Side-chain variants of a helical minibinder against a protease inhibitor I42 family protein

An exposed stretch of β-strands poses a mixed chemical problem: a binder must cover nonpolar side chains while supplying partners for the backbone groups it shields from water. The site considered here, on a protease inhibitor I42 family protein from Enterobacterales, combines such strands with a proline-rich loop. Every effect on binding described below is computed rather than measured, as is every structure.

Target sequence: MKLLPMFALMALSAFTFSANATDNHSNKVNVKTGSQFKIELKSNPTTGYSWILRKLPDNVAYVGSQYEEDATCQSKKLLGCGGKTTMHFIAVSSGLSQIELQYAQPWEPLPKEKTIYNIHVE

Starting binder sequence: SENFSKAEFMEMIAANIALLQMQKGDLEAKLRKAGGKDPELIELIRGYRRYIALLRKIYKELEEELAQ

Co-folded model of the target and the binder:
């Protein structure tokens, strides 16, 4: 009784970094099944905004995130400068799909604008 | 060259489950303010349940592998 049966577990234990797609500037990701990939997003959590997953297709799993404040802000002891949120994903099956993200505040209605990443899993 | 051990990966997944649960709670609060009748929020909350369920399955299988 395995998640994405034994196939997905084999992919996770492989720690395959050789096929990581990191071209976030084009909003395109090309990866192989079982590979990890990341999406790096400008963010400033001191404003109350956070990245919300509006759509995650069945062929990827969202497995973690980290926030890292801008290095200049850290070195000068500034507050509220913002930084980078890195979202980590695993490609779980082949196909063409889209990840849809929104940058929103918890107390406001969801915005209409979406950030879309086109995912090609081989 | 950034490699995560299974234990590190499990910690990352656990933290992400907590984050997604918090975000789902915020969406549920928005749905309650909308009178429980916003189809987009209903579908989005349903999606978050699926995201979290998948992560729990991954976590469980990694946990079983480390116990061997």
């Amino acid at each position: 009784m395995k998640l994405l049966p034994m196939f997905a577990l084999m992919a996770l234990s492989a720690f395959t970094f050789s096929a990581n797609a990191t071209d976030n500037h084009s909003n395109k990701v090309n990866v192989k099944t079982g590979s990890q990939f990341k999406i790096e997003l400008k963010s400033n959590p001191t404003t109350g905004y956070s990245w919300i997953l509006r759509k995650l297709p069945d062929n990827v799993a969202y497995v973690g995130s980290q926030y890292e404040e801008d290095a200049t802000c850290q070195s000068k002891k500034l507050l509220g400068c913002g930084g980078k949120t890195t979202m980590h994903f695993i490609a779980v099956s082949s196909g063409l799909s889209q990840i849809e993200l929104q940058y929103a505040q918890p107390w406001e209605p969801l915005p209409k604008e979406k950030t879309i990443y086109n995912i090609h899993v081989e | 060259s950034e490699n995560f051990s299974k234990a590190e990966f499990m910690e990352m997944i656990a933290a992400n489950i907590a984050l997604l649960q918090m975000q789902k709670g915020d969406l549920e609060a928005k749905l309650r303010k909308a009178g429980g009748k916003d189809p987009e929020l209903i579908e989005l909350i349903r999606g978050y349940r699926r995201y979290i369920a998948l992560l729990r399955k991954i976590y469980k299988e990694l946990e079983e592998e480390l116990a061997q």

The 68-residue binder lays two helices across the site. Each step mutates the current lead, initially the starting design, and is judged against it.

Step 1, Tyr51→Asp in helix 2, is expected to hurt binding. The tyrosine rests against target Leu53 and Leu56 and hydrogen-bonds to the Leu56 backbone. Aspartate keeps only the packing with Leu56, and binder Tyr48 stops packing against target Leu53. A plausible cost is the placement of a carboxylate beside nonpolar side chains.

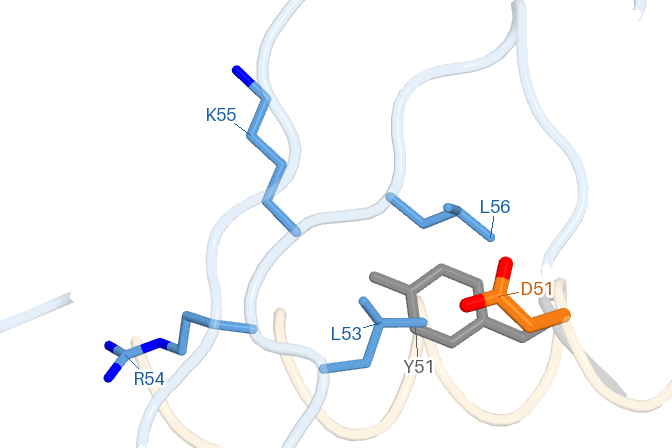
Tyr51→Asp near target Leu53, Arg54, Lys55 and Leu56, with the old side chain gray, the new one orange and target residues blue. These views use one predicted model apiece and draw its polar contacts as dashes; the description keeps to bonds found in a majority of the models.

In step 2, Tyr51→Ala leaves predicted binding about the same. Alanine only grazes target Leu56, the binder shifts, and binder Gln23 and Asp26 lose their respective contacts with target Trp51 and Pro106. This tolerance suggests that aspartate suffers more from its charge than from the missing ring. The lead keeps tyrosine.

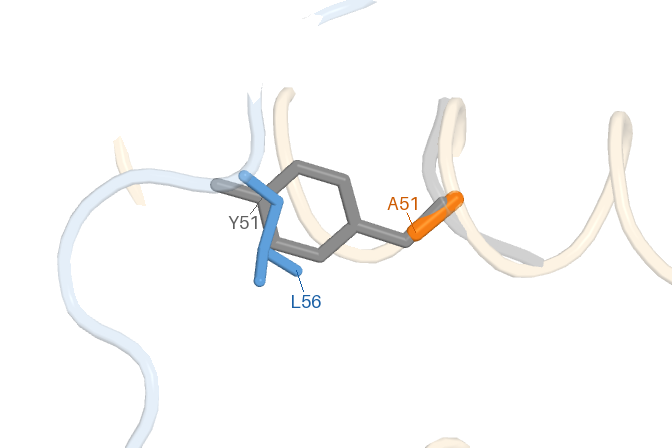
Tyr51→Ala beside target Leu56, with the old binder laid onto the new pose.

Step 3, Asn16→His in helix 1, gives a large predicted loss. Asparagine lies along target Tyr62, Val63 and Gly64 and hydrogen-bonds to the Tyr62 backbone. The variant cannot be placed reliably on the target, so its contacts are unknown, but a compact amide probably suits this strand better than a ring does.

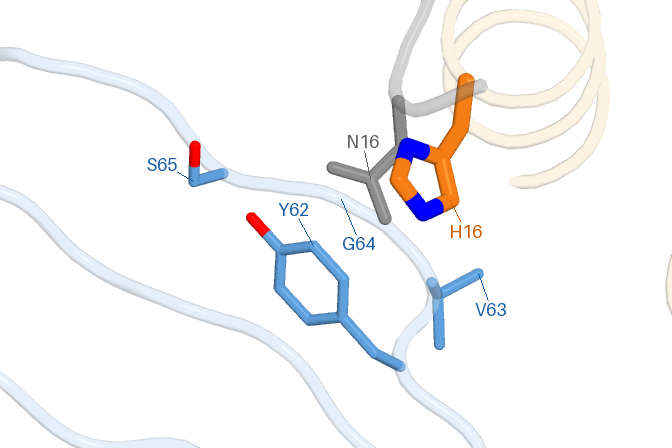
Asn16→His beside target Tyr62, Val63, Gly64 and Ser65.

Met12→His, one turn earlier, is computed to be strongly unfavorable in step 4. Methionine covers target Val63, Gly64 and His88, whereas histidine yields no dependable bound arrangement. A rigid, polar ring may be a poor substitute for a flexible nonpolar chain that can follow this surface.

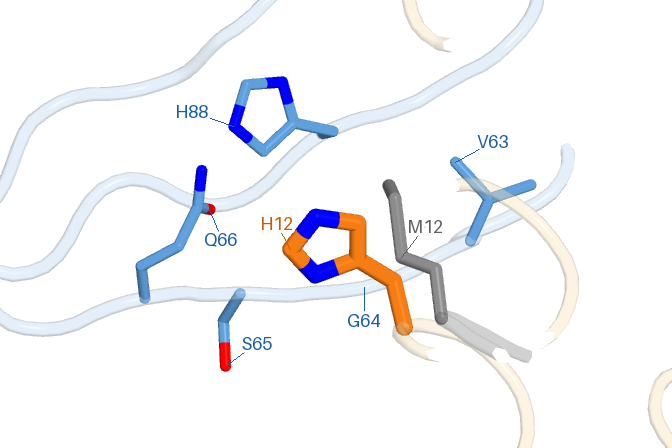
Met12→His near target Val63, Gly64, Ser65, Gln66 and His88.

Step 5, Phe9→Trp in helix 1, brings a predicted gain. Phenylalanine contacts target Val63 and Ile90; tryptophan keeps Val63 and trades Ile90 for target Leu12 and Gln36. The broader ring presumably covers enough surface to outweigh the contact lost between binder Met12 and target Gly64. This variant becomes the current lead.

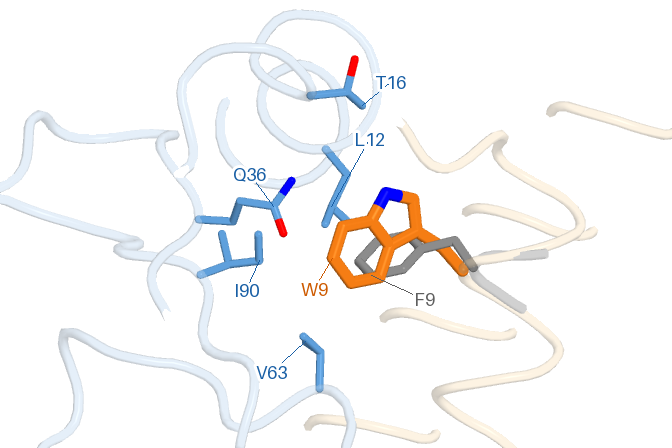
Phe9→Trp among target Leu12, Thr16, Gln36, Val63 and Ile90.

In step 6, Leu20→Met in helix 1 is expected to hurt considerably. Both residues meet target Tyr62, but the binder moves. Binder Tyr51 gives up its packing with target Leu53 and its bond to the Leu56 backbone, engaging Tyr62 instead, while binder Trp9 loses target Leu12. Leucine's branched shape may help seat both helices.

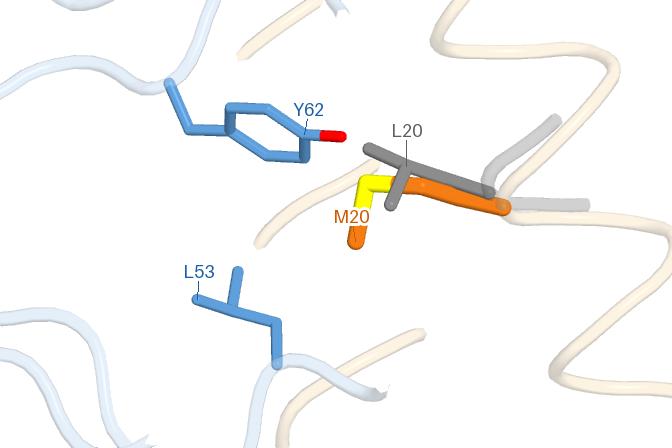
Leu20→Met near target Leu53 and Tyr62.

Step 7, Leu62→Phe late in helix 2, is computed to be roughly neutral. Leucine touches target Leu9 and Leu12, phenylalanine makes no lasting contact, and binder Trp9 parts from target Leu12. These contacts near the target's N-terminus appear to matter little, and the lead is unchanged.

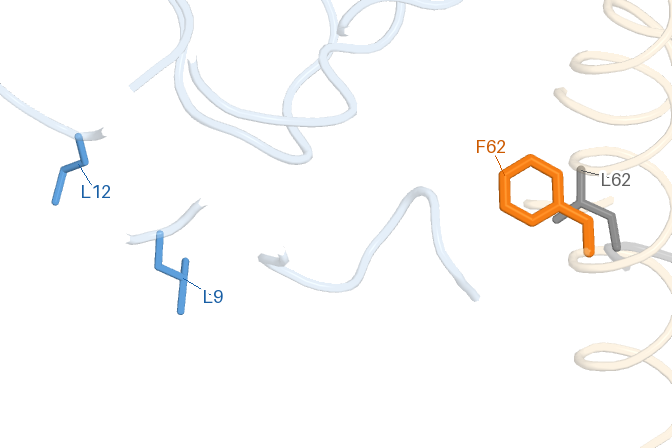
Leu62→Phe with target Leu9 and Leu12.

Leu44→Met in helix 2 is computed to be favorable in step 8. Leucine lies against target Arg54; methionine keeps that contact and also reaches target Leu110, while binder Gln23 gains packing with target Ile52. The longer, unbranched chain seems suited to bridging strand and loop. Met44 joins Trp9 in the current lead.

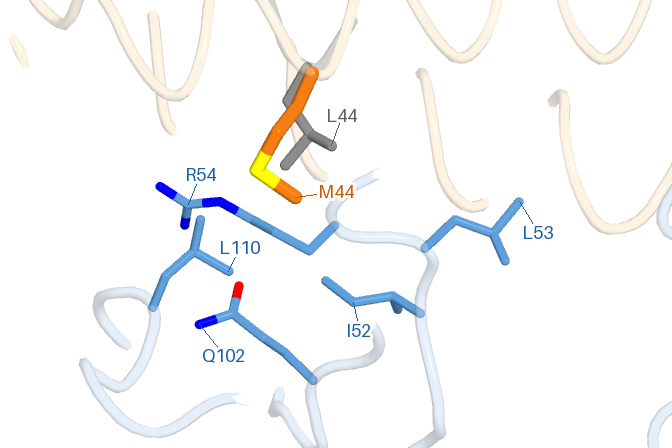
Leu44→Met among target Ile52, Leu53, Arg54, Gln102 and Leu110.

Step 9 applies Asn16→His to this lead, and the result is a predicted loss. Histidine now preserves asparagine's packing along target Tyr62, Val63 and Gly64 and its bond to the Tyr62 backbone, and adds a bond to the Gly64 backbone. The contacts do not explain the loss, though asparagine is preferred in both backgrounds.

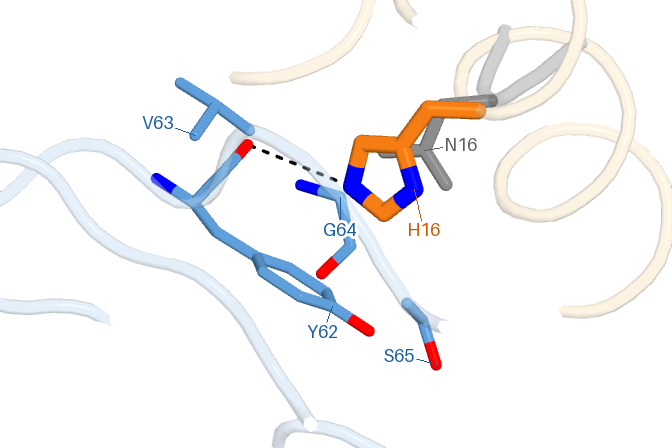
Asn16→His along target Tyr62 to Ser65, with the old binder laid onto the new pose.

In step 10, Glu2→Leu in the binder's N-terminal loop makes no appreciable predicted difference and is not kept. A glancing contact with target Gln36 gives way to an equally faint one with target Phe15, and binder Leu27 loses target Leu110. The position seems too peripheral for a nonpolar side chain to be usefully buried.

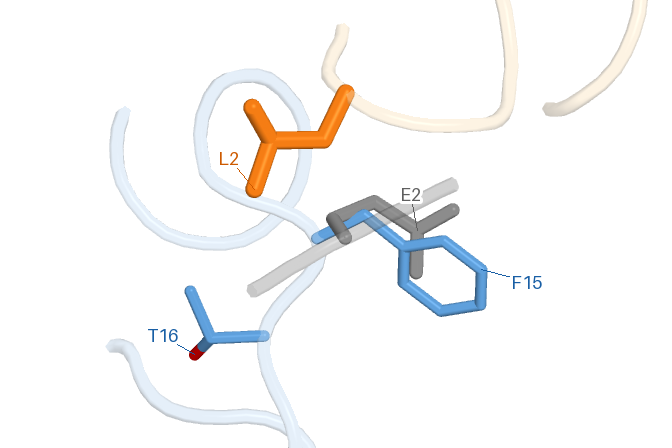
Glu2→Leu near target Phe15 and Thr16, with the old binder laid onto the new pose.

Step 11, Leu55→Arg in helix 2, is expected to hurt severely. Leucine sits against target Val63, as do binder Trp9 and Ile13, and with arginine the model finds no trustworthy placement. The likely difficulty is drawing a charged group out of water into a nonpolar cluster.

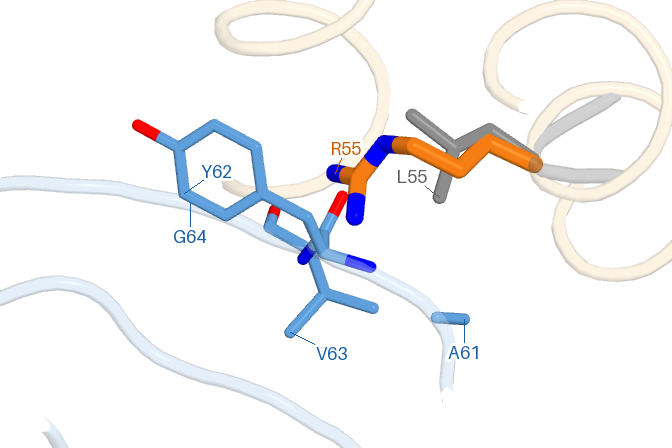
Leu55→Arg near target Ala61 to Gly64, with the variant laid onto the earlier design's pose.

With Leu19→Arg in helix 1, step 12 leaves predicted binding essentially level. Leucine only brushes target Tyr62 and Ser65; arginine settles against Ser65, and the backbone of binder Glu2 gains a hydrogen bond to target Gln36. At this margin the charge can probably stay hydrated. The lead retains leucine.

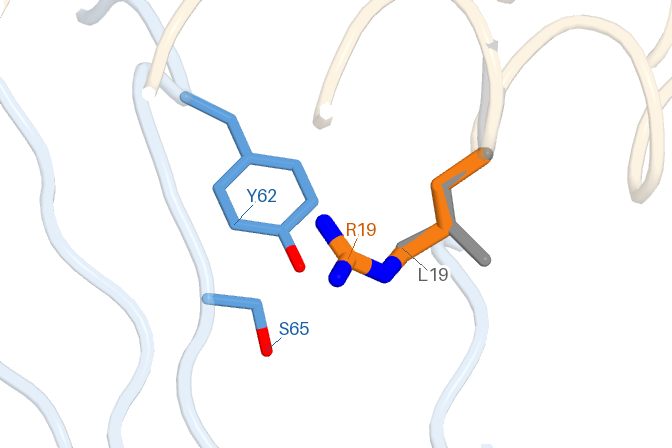
Leu19→Arg beside target Tyr62 and Ser65, with the old binder laid onto the new pose.

Step 13, Met44→Trp, is computed to be unfavorable. Tryptophan keeps methionine's contacts with target Arg54 and Leu110, adds Ile52 and hydrogen-bonds to the Leu53 backbone. However, binder Gln23 loses its bond to the target Trp51 backbone and its packing with Ile52, and binder Asp26 leaves target Pro106. The bulky ring appears to gain its contacts at the expense of helix 1.

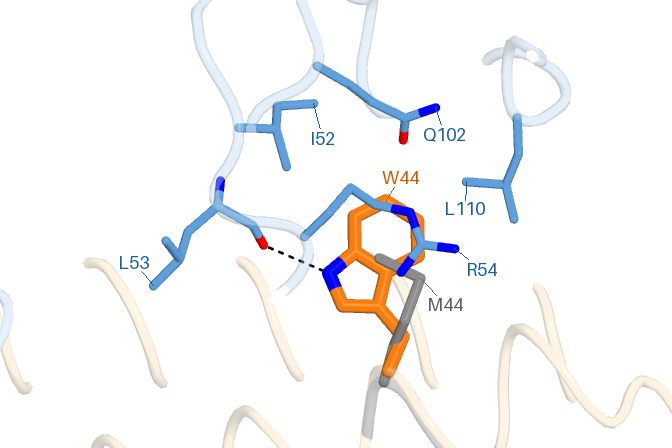
Met44→Trp among target Ile52, Leu53, Arg54 and Leu110, with the old binder laid onto the new pose.

In step 14, Ile13→Glu in helix 1 produces a large predicted loss. Isoleucine presses against target Val63, while the glutamate variant has no reliably modelled complex. Burying a carboxylate against valine would cost hydration and offer no polar partner in return, which may account for the result.

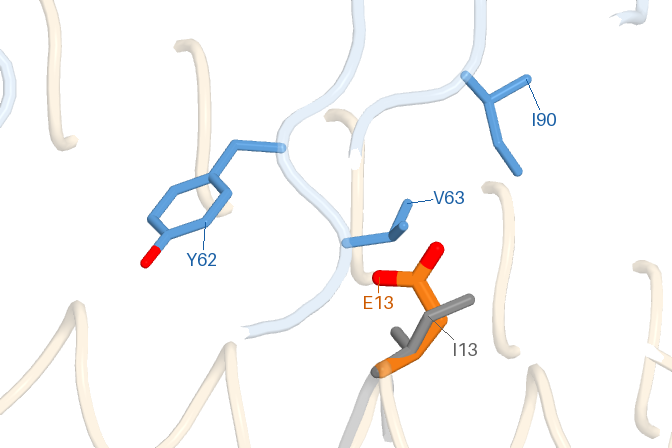
Ile13→Glu near target Tyr62, Val63 and Ile90, with the variant laid onto the earlier design's pose.

Leu41→Trp in helix 2 is expected to hurt greatly in step 15. Old and new side chains both contact target Leu110, so the contacts leave the loss unexplained. One possibility is that an indole is too large to fit comfortably beside this loop.

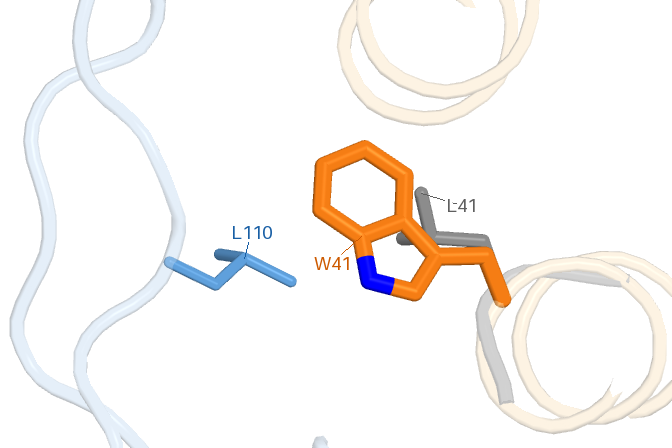
Leu41→Trp beside target Leu110, with the old binder laid onto the new pose.

Step 16, Glu2→Arg, has little computed effect and is not carried forward. Glutamate's faint contact with target Gln36 disappears with no persistent replacement, and binder Leu27 again loses target Leu110. Indifference to charge reversal, as to leucine, suggests a position that faces mostly solvent.

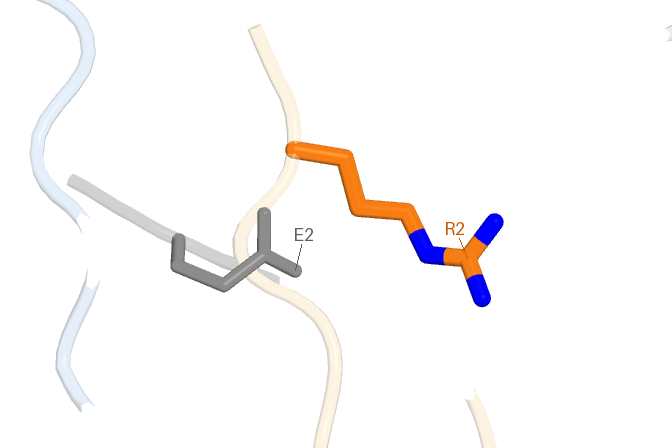
Glu2→Arg, with the old binder laid onto the new pose and no target residue near enough to draw.

The best design overall carries Phe9→Trp + Leu44→Met. Its interface is modelled with confidence, and it represents a large predicted gain over the start.

Final binder sequence: SENFSKAEWMEMIAANIALLQMQKGDLEAKLRKAGGKDPELIEMIRGYRRYIALLRKIYKELEEELAQ

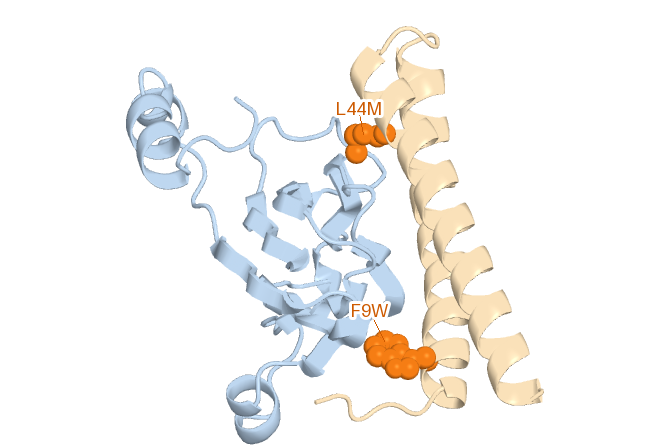
The whole final complex, with the target pale blue, the binder pale orange and the side chains from Phe9→Trp + Leu44→Met as orange spheres.

The predictions favor a binder that covers two nonpolar regions and hydrogen-bonds to the backbone around them. In the first, binder Trp9, Ile13 and Leu55 surround target Val63, flanked by binder Met12, Leu20 and Leu54 on target His88, Tyr62 and Ala61, respectively. A broad aromatic suits position 9, a flexible nonpolar chain position 12, and branched leucine position 20. In the second, binder Leu27, Leu41 and Met44 gather on target Leu110, with slender methionine preferred at position 44 over both leucine and tryptophan.

Among polar contacts, the predictions favor a small amide at binder position 16, facing the target Tyr62 backbone. Binder Gln23, Lys30 and Tyr48 also bond to target backbone, and binder Glu40 forms a salt bridge with target Arg54, although no mutation tests these directly. Binder positions 2, 19 and 62 tolerate the substitutions tried, and position 51 accepts alanine. The changes to avoid, by these predictions, are charge at binder positions 13 and 55, aspartate at 51, histidine at 12 or 16, methionine at 20, and the bulk of tryptophan at 41 or 44.